# Minibinder design against Vigna disease resistance protein RPM1

Target sequence: MDSLKGALGGNPCLRSLWIGKMDAECFPNEGLLPLSLTSLAISHCRNLKELDYKGLHQLSSLKTLSLCLCSNLQCLPEEGLPKSVSYLEIGECPLLKERCQKEGGKDWKKIAHIVTVKIW

Starting binder: QEHVYIVPEYYEFAKKHPKFEKKFAKKNKKMDKIFKKNGFFGSKSKEFNKLDDEMQALYDEVLKSQ

Structure prediction before any mutation:
């Protein structure tokens, strides 16, 4: 996490962040991501099991969330996603895909209000 | 820079390997240009994955040269 803080700390104008191949099991830590962020993409994070709502809830400008190729990502936060999110993409995340199915998915209620949802 | 591509493992590696750092920074700038040109984020995951593969190959090459 210290290395990621270093990579982010020198860019106060950051709007879009794509993070790949991160080894963390839970992401993001509280206060890690800049409040200016409007788009977040997480891909190829094979050890990522859960998203940390404490690290997400203050991102009131976040519009776009993309989660791709995160094979062990089990569920969305119990508290849901920031209300500002209007575009959600879930690609090749088999566990999360199952949880987000409209019929019977335990996490559907957390995304049913989102304007654009793409699951593949 | 408003649009950034980060791989934490490459970031730490770059601190110790100036050749890799320069090439990674160049790929990161290319990523930023792609975002600015297309105006769209989520549907470009294939393009970012291809860039990841290119960086992994470079990373492996530098490791072997040590």
């Amino acid at each position: 996490m210290d290395s990621l803080k270093g990579a982010l700390g020198g860019n106060p104008c950051l709007r879009s962040l794509w993070i790949g191949k991160m080894d963390a099991e839970c992401f993001p830590n509280e206060g890690l991501l800049p409040l200016s962020l409007t788009s977040l993409a997480i891909s190829h994070c094979r050890n990522l099991k859960e998203l940390d709502y404490k690290g997400l809830h203050q991102l009131s400008s976040l519009k776009t969330l993309s989660l791709c190729l995160c094979s062990n990502l089990q569920c969305l936060p119990e508290e849901g996603l920031p209300k500002s999110v209007s575009y959600l993409e879930i690609g090749e995340c088999p566990l999360l895909k199952e949880r987000c199915q409209k019929e019977g998915g335990k996490d559907w209620k957390k995304i049913a209000h989102i304007v654009t949802v793409k699951i593949w | 820079q408003e649009h950034v591509y980060i791989v934490p493992e490459y970031y730490e590696f770059a601190k110790k390997h100036p050749k890799f750092e320069k090439k990674f920074a160049k790929k990161n700038k290319k990523m930023d240009k792609i975002f600015k040109k297309n105006g769209f984020f989520g549907s470009k995951s294939k393009e970012f994955n291809k860039l990841d593969d290119e960086m992994q190959a470079l990373y492996d090459e530098v490791l072997k040269s040590q």

All structures and binding effects here, however plausible, are computed predictions rather than measurements.

## The strand pairing and the helices around it

The first candidate makes two swaps in the binder, Glu2→Met and Phe41→His. Predicted affinity decreases, so the starting design remains the incumbent, the best so far. Glu2 originally forms backbone hydrogen bonds with target Arg15 and Ser16, while Phe41 has no consistent contact. The candidate cannot be placed reliably, leaving the cause unclear.

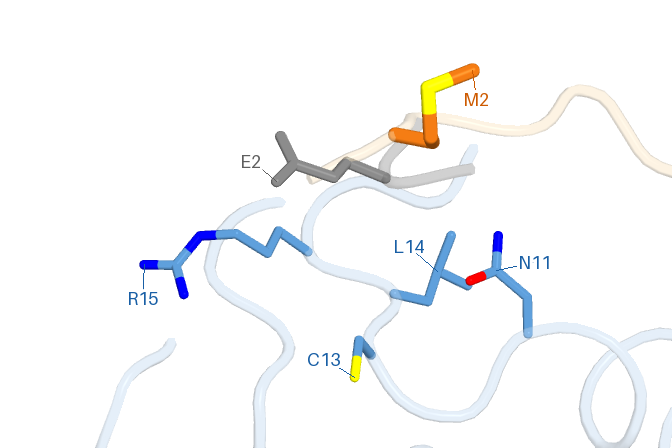
Glu2→Met, with the old side chain in gray, the new one in orange, and target Asn11, Cys13, Leu14 and Arg15 in blue. The close-ups each come from a single predicted structure, whose polar contacts are dashed; the description keeps to bonds found in a majority of the models.

Lys26→Arg with Gly42→Ala leaves predicted affinity about the same, and neither swap is kept. Both sites lie in binder helices, and neither steadily touches the target before or after.

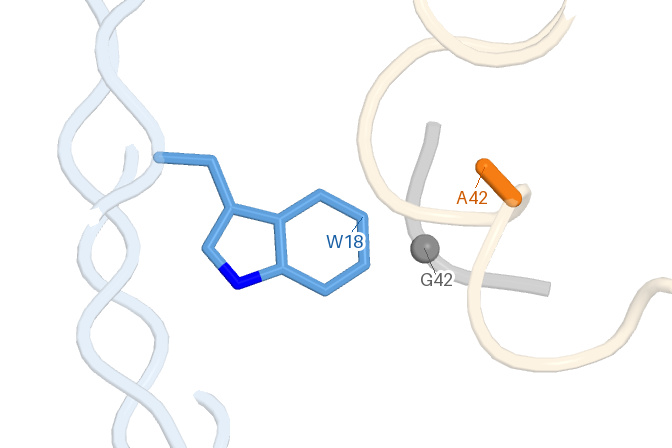
Gly42→Ala near target Trp18, with the old binder overlaid on the new pose.

The next candidate combines Ile6→Met, Pro8→Ala, Phe40→Tyr and Phe48→Leu. The predicted effect is strongly negative, and the incumbent stays. All four original residues touch the target: Ile6 at its Leu4, Leu8 and Leu17, Pro8 at its Met22, Phe40 at its Tyr87, and Phe48 at its Trp18. Disturbing so much hydrophobic packing is plausibly costly, but no dependable pose emerges to show how.

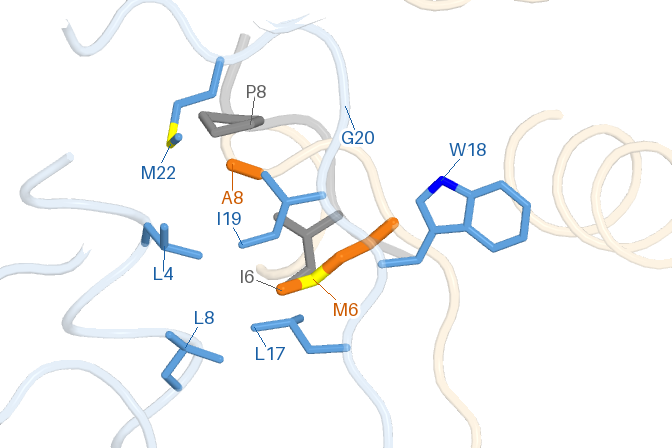
Ile6→Met and Pro8→Ala among target Leu4, Leu8, Leu17 and Met22.

With Val4→Gln and Leu58→Ala, predicted affinity increases greatly, and this candidate becomes the incumbent. Val4, on the binder's strand, rests against target Leu14 and Leu17. Gln4 keeps the backbone pairing with target Ser16 and Trp18, and its longer, polar side chain hydrogen-bonds to the backbone of target Ala7. Binder Phe35 gains target Leu17, and Phe40 moves from target Tyr87 to Trp18 and Ser39. Position 58 makes no steady contact but could act indirectly, so neither swap earns sole credit.

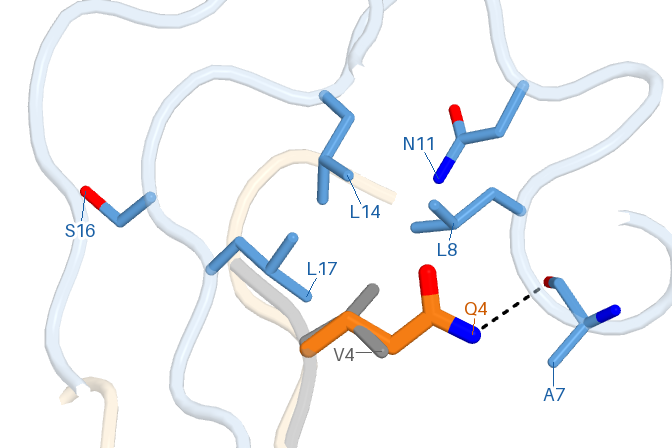
Val4→Gln beside target Ala7, Asn11, Leu14 and Leu17.

His3→Tyr and Phe41→Ser have a positive predicted effect, and both are carried forward. Tyr3 lies against target Ser16, as histidine did. Phe41, which by now touches target Ser66, Cys68 and Glu89, loses those contacts as serine. Meanwhile, binder Glu2, Val7 and Phe40 gain contacts with target Arg15, Gly20 and Ser43, respectively. Removing a bulky ring may let the binder settle better, though that swap is not tested alone.

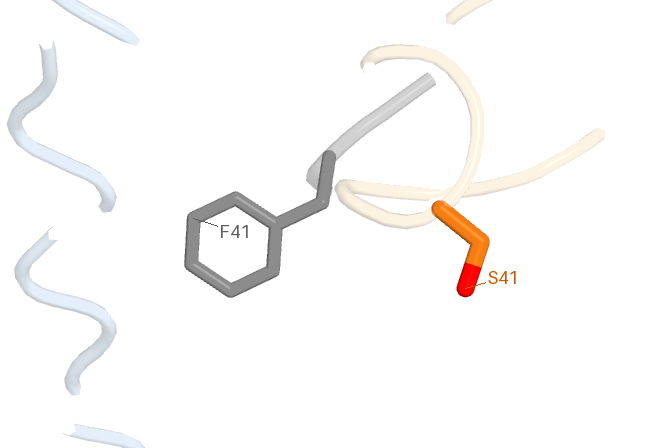
Phe41→Ser, with the old binder overlaid on the new pose and no target residue near enough to draw.

Next come Gln1→Trp and Pro8→Ile. Predicted affinity decreases sharply, and both are dropped. Trp1 only grazes target Asn11, to which Gln1 made a backbone hydrogen bond. In the first helix, Ile8 trades proline's contacts with target Ile19 and Met22 for target Ser3 and Leu4. The binder shifts, losing backbone bonds to target Arg15 and Ser16 and bringing its Glu9 near target Asp23. Frayed pairing and repulsion between these acids could both contribute.

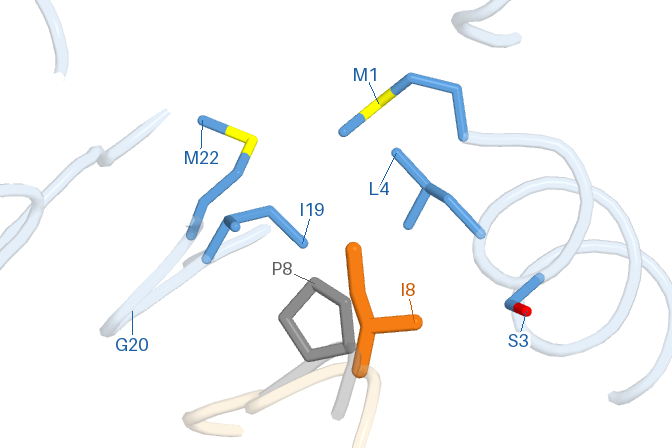
Pro8→Ile near target Ser3, Leu4, Ile19 and Met22.

## Hydrophobic surfaces beside the strand

For Gln4→Leu with Phe40→Lys, the predicted effect is strongly negative, and the incumbent holds. Leu4 exchanges glutamine's hydrogen bond, here to target Asn11, for packing against target Ala7, Leu14 and Leu17. Phe40, in the third helix, covers target Trp18, Ala41, Ser43, Ser66 and Cys68, whereas Lys40 offers only a salt bridge to target Glu89. That charge pair probably cannot replace the ring's broad coverage.

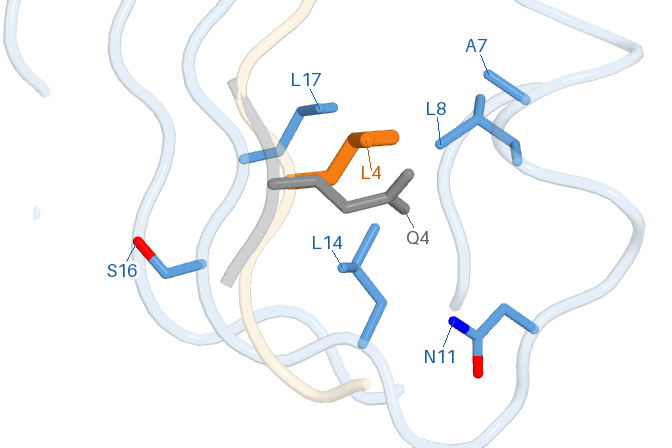
Gln4→Leu beside target Ala7, Asn11, Leu14 and Leu17.

Together, Tyr3→His, Gln4→Val, Ile6→Leu and Phe13→Leu decrease predicted affinity and are set aside. Ile6 fits among target Leu4, Ala7, Leu8 and Leu17, but the side chain of Leu6 retains only the alanine, suggesting that branching matters as well as hydrophobicity. His3 and Val4 hardly reach the target, and binder positions 1, 2 and 4 lose their backbone hydrogen bonds. Position 13 has no steady contact in either form.

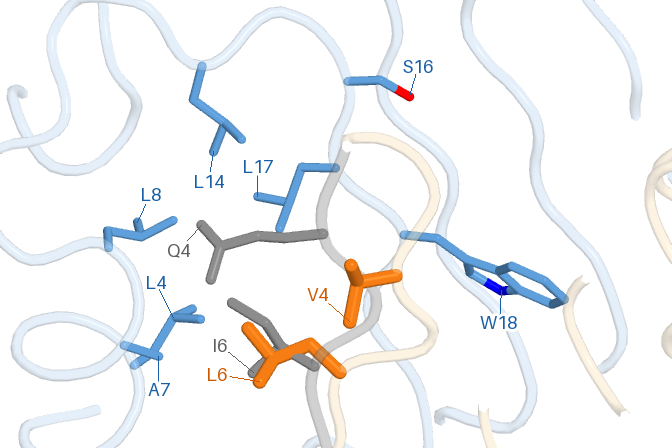
Ile6→Leu and Gln4→Val with target Leu4, Ala7, Leu8, Leu14 and Leu17.

Glu2→Ser plus Ile6→Tyr brings a large decrease in predicted affinity, leaving the incumbent in place. Tyr6 hydrogen-bonds to the backbone of target Ser3 and still touches target Leu4 and Ala7, but loses target Leu8 and Leu17. Ser2 no longer pairs with target Arg15 and Ser16. The ring may fit isoleucine's site poorly, although either swap could have loosened the strand.

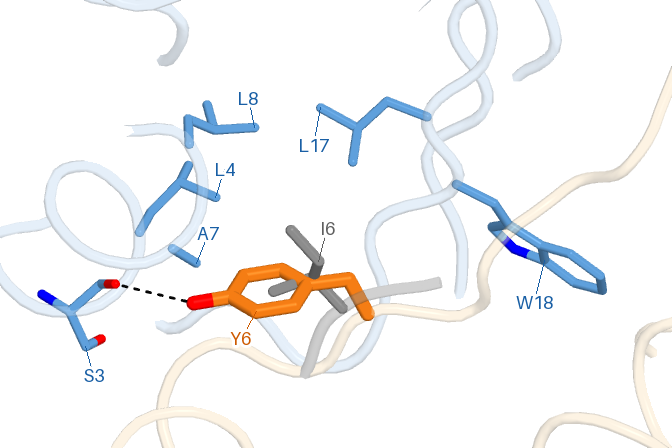
Ile6→Tyr among target Ser3, Leu4, Ala7, Leu8 and Leu17.

## Target Trp18 and Glu89, and the binder's N-terminal end

Pairing Gly42→Ala with Ser43→Arg increases predicted affinity and gives a new incumbent. Alanine's methyl group meets target Trp18, which glycine only brushed. Arg43 keeps serine's contact with that ring and adds a salt bridge to target Glu89, a good use of a long side chain with a charged tip. Gly42→Ala was earlier part of a neutral pair, which points toward arginine, but alanine's new contact may also help.

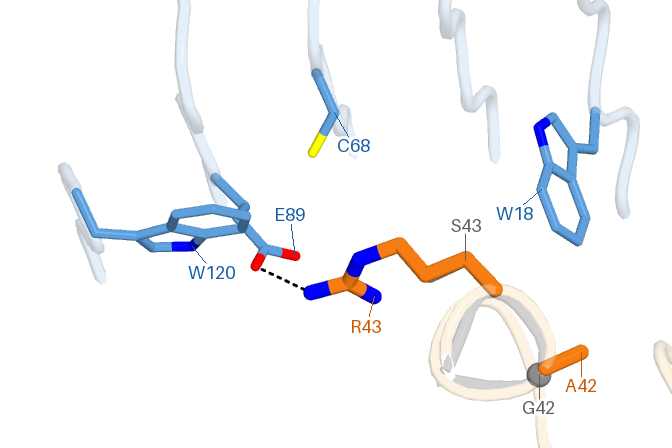
Ser43→Arg and Gly42→Ala near target Trp18, Cys68, Glu89 and Trp120.

When Gln4→Val accompanies Phe40→Lys, the predicted effect is strongly negative, and neither is retained. The model gives no trustworthy placement from which to read new contacts. Still, both candidates with Lys40 fare badly despite different residues at position 4, so losing the phenyl ring beside target Trp18 is the likelier cause.

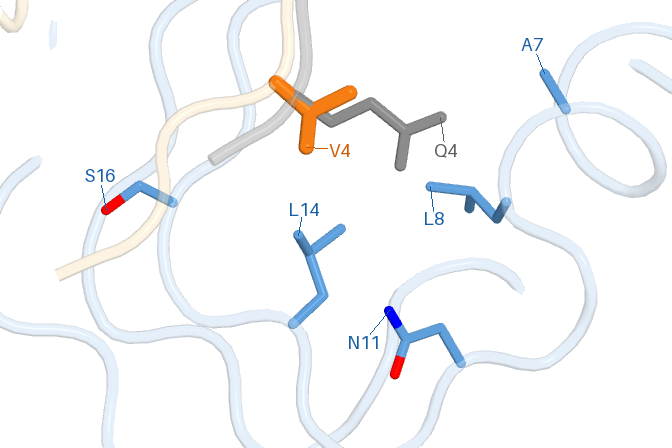
Gln4→Val near target Ala7, Asn11, Leu14 and Ser16.

Asn28→Ile and Lys36→Ala have an essentially neutral predicted effect and are not adopted. Both sit in the binder's second helix, without lasting target contacts in either version. Binder Phe40 trades target Trp18 and Cys68 for target Ser39 and Leu40, apparently at little net cost.

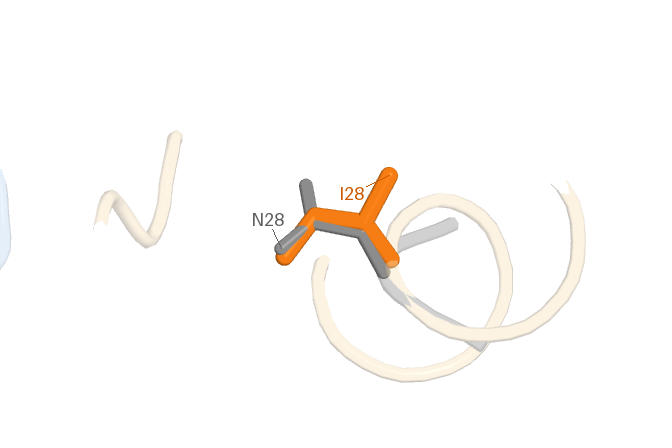
Asn28→Ile, with no target residue close enough to show.

After Glu2→Gln and Ala42→Leu, predicted affinity decreases steeply, so the incumbent stands. Gln2 preserves glutamate's contacts. Leu42 still touches target Trp18, but binder Arg43 and Phe48 both lose that ring, and Phe40 loses target Cys68. The larger leucine may crowd out its neighbours, and removing a negative charge beside target Arg15 may add to the cost.

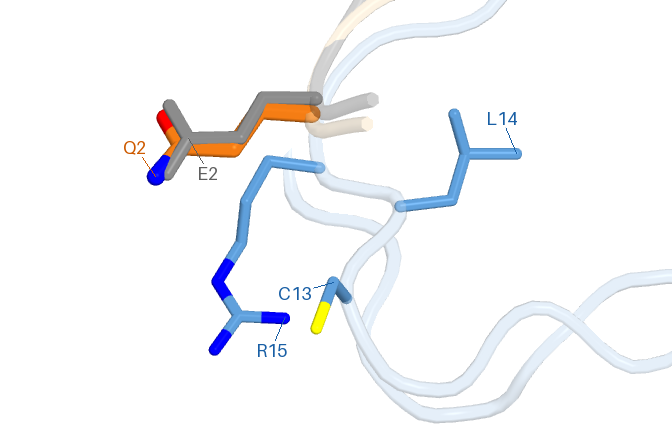
Glu2→Gln beside target Cys13, Leu14 and Arg15.

Glu2→Asp with Gln4→Val leaves predicted affinity roughly unchanged, and the incumbent is kept. Asp2 retains the charge, the backbone pairing and the contact with target Arg15. Val4 keeps its own backbone pairing and nestles against target Leu14 and Leu17, while Gln4 has no side-chain hydrogen bond in this incumbent. Valine thus seems tolerable here, a caution against crediting glutamine alone for the earlier gain.

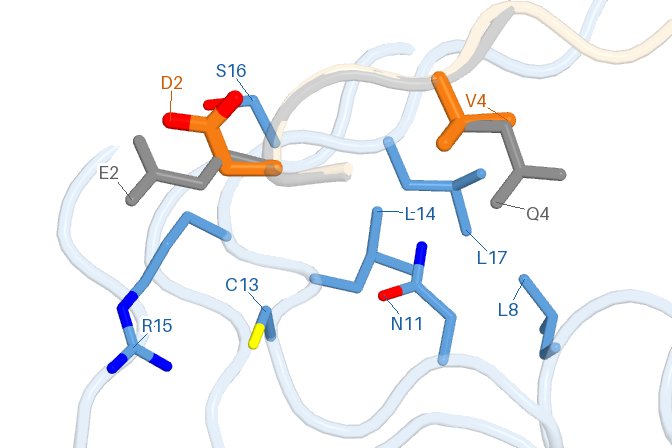
Gln4→Val and Glu2→Asp with target Leu14, Arg15, Ser16 and Leu17.

The predicted effect of Val7→Leu and Arg43→His is strongly negative, and both are discarded. Position 7, in the loop after the strand, moves its contact from target Lys21 to Gly20. His43, shorter than arginine and mostly uncharged, loses the salt bridge to target Glu89 and only skims target Trp18. This fits a useful role for Arg43 without isolating it.

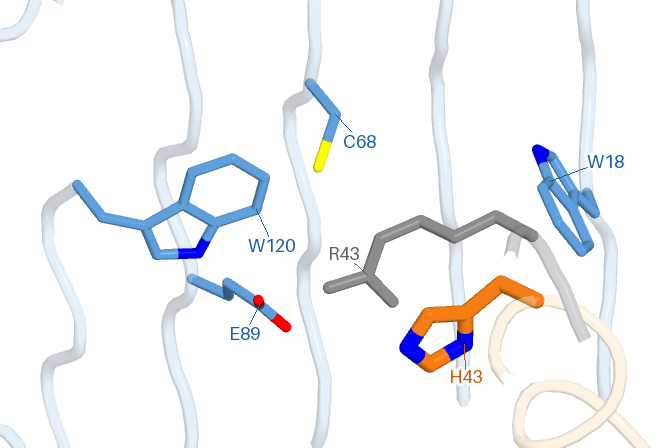
Arg43→His near target Trp18, Cys68, Glu89 and Trp120.

Another candidate carries Tyr5→Val and Phe35→Thr. Predicted affinity decreases greatly, and the incumbent remains. Tyr5 leans on target Trp18 from the strand, while Phe35 spans target Ser16, Leu17 and Trp18 from the second helix. The smaller replacements probably cannot cover this surface, though their pose is too uncertain to confirm it.

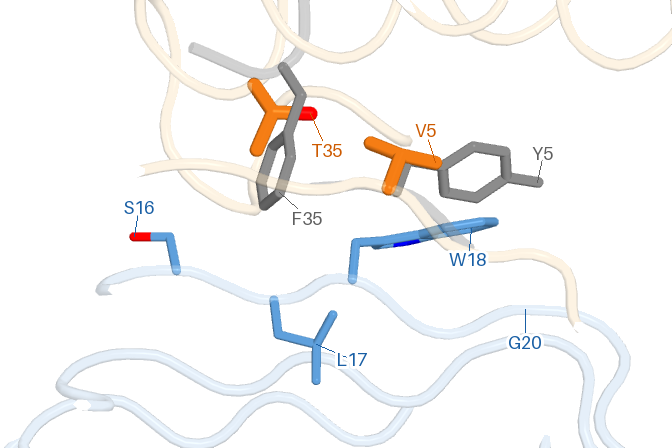
Phe35→Thr and Tyr5→Val beside target Ser16, Leu17, Trp18 and Gly20.

## The first helix and the target's Lys21 loop

Glu2→Leu and Tyr10→Leu have a large negative predicted effect and are not kept. Leu2 maintains the backbone pairing and touches target Cys13 and Arg15, but offers no charge to complement the arginine. Leu10 contacts target Lys21 without tyrosine's hydrogen bond. Binder Glu9 gains a backbone bond to that lysine, yet Ile6 and Phe35 both lose target Leu17. Nonpolar contact seems a poor substitute at one or both swapped sites.

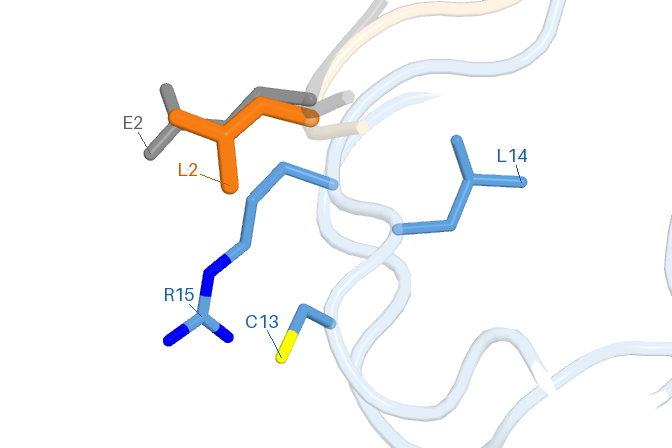
Glu2→Leu beside target Cys13, Leu14 and Arg15.

With Pro8→Asn and Tyr11→Phe, predicted affinity decreases sharply, and the incumbent is unchanged. Asn8 keeps target Met22, loses target Ile19 and adds a backbone bond to target Gly20. Phe11 touches target Ala7 just as tyrosine did. Farther away, binder Phe40 and Ala42 lose target Cys68 and Trp18, respectively. These changes do not readily explain so large a drop; proline's rigidity may help position the helix.

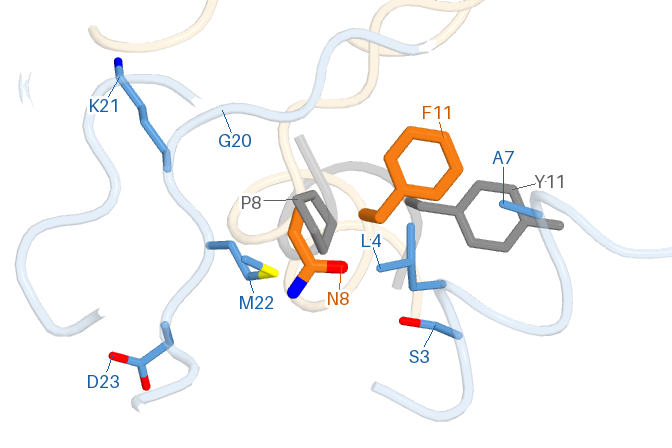
Pro8→Asn and Tyr11→Phe near target Ser3, Ala7, Gly20 and Met22.

Combining Glu9→Gln, Lys36→Ala, Ser41→Asp and Met55→Leu increases predicted affinity, and all four are carried forward. Glu9 has no steady contact, whereas Gln9 hydrogen-bonds to the backbone of target Lys21. Its amide can donate a hydrogen bond, unlike a carboxylate, and may also avoid repulsion from target Asp23. The other three sites make no consistent target contact before or after, but indirect contributions cannot be excluded.

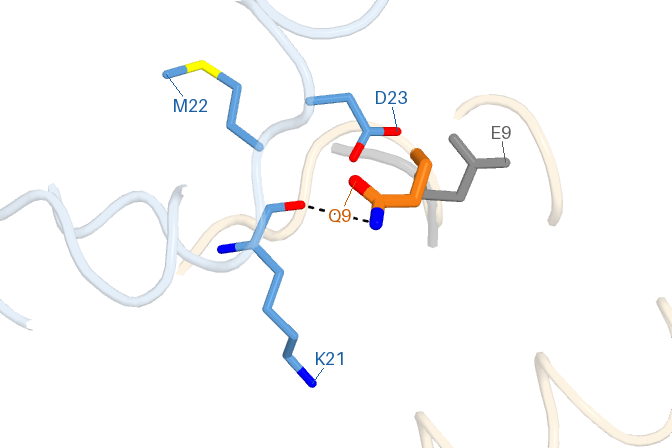
Glu9→Gln beside target Lys21, Met22 and Asp23.

## The whole interface

That candidate is the best overall, with a confidently modelled interface and much higher predicted affinity than the start. It carries His3→Tyr, Val4→Gln, Glu9→Gln, Lys36→Ala, Phe41→Asp (by way of serine), Gly42→Ala, Ser43→Arg, Met55→Leu and Leu58→Ala.

Final binder: QEYQYIVPQYYEFAKKHPKFEKKFAKKNKKMDKIFAKNGFDARKSKEFNKLDDELQAAYDEVLKSQ

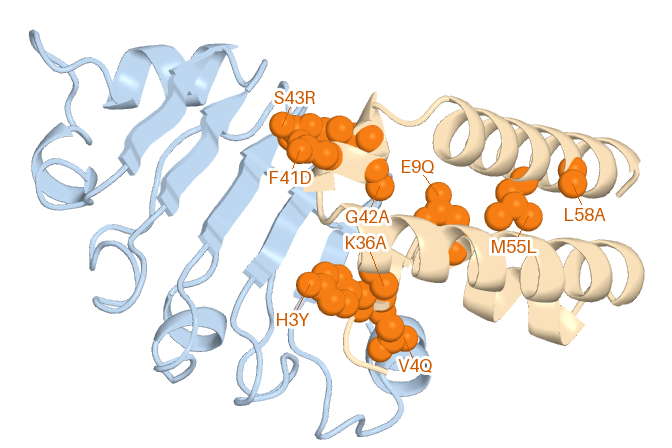
The final complex, with the target in pale blue, the binder in pale orange and side chains that differ from the start as orange spheres.

The predictions favor a binder whose backbone at positions 2, 4 and 6 pairs with target Arg15, Ser16, Trp18 and Gly20. Along that stretch, they prefer an acidic residue at 2, accept glutamine or valine at 4, and favor isoleucine at 6 against the target's leucine cluster. In the first helix, they favor proline at 8 and hydrogen-bonding side chains at 9 and 10 for target Lys21, which binder Asp52 and Gln56 also engage.

Around target Trp18, the predictions favor aromatic rings at binder positions 5, 35, 40 and 48, a small alanine at 42, and an arginine at 43 that reaches target Glu89. Because swaps always come in groups, these individual preferences are inferences. On that basis, the predictions argue against shrinking those rings, placing lysine at 40, adding bulk at 42, reshaping Ile6 or Pro8, or gaining a local contact at the expense of the strand pairing.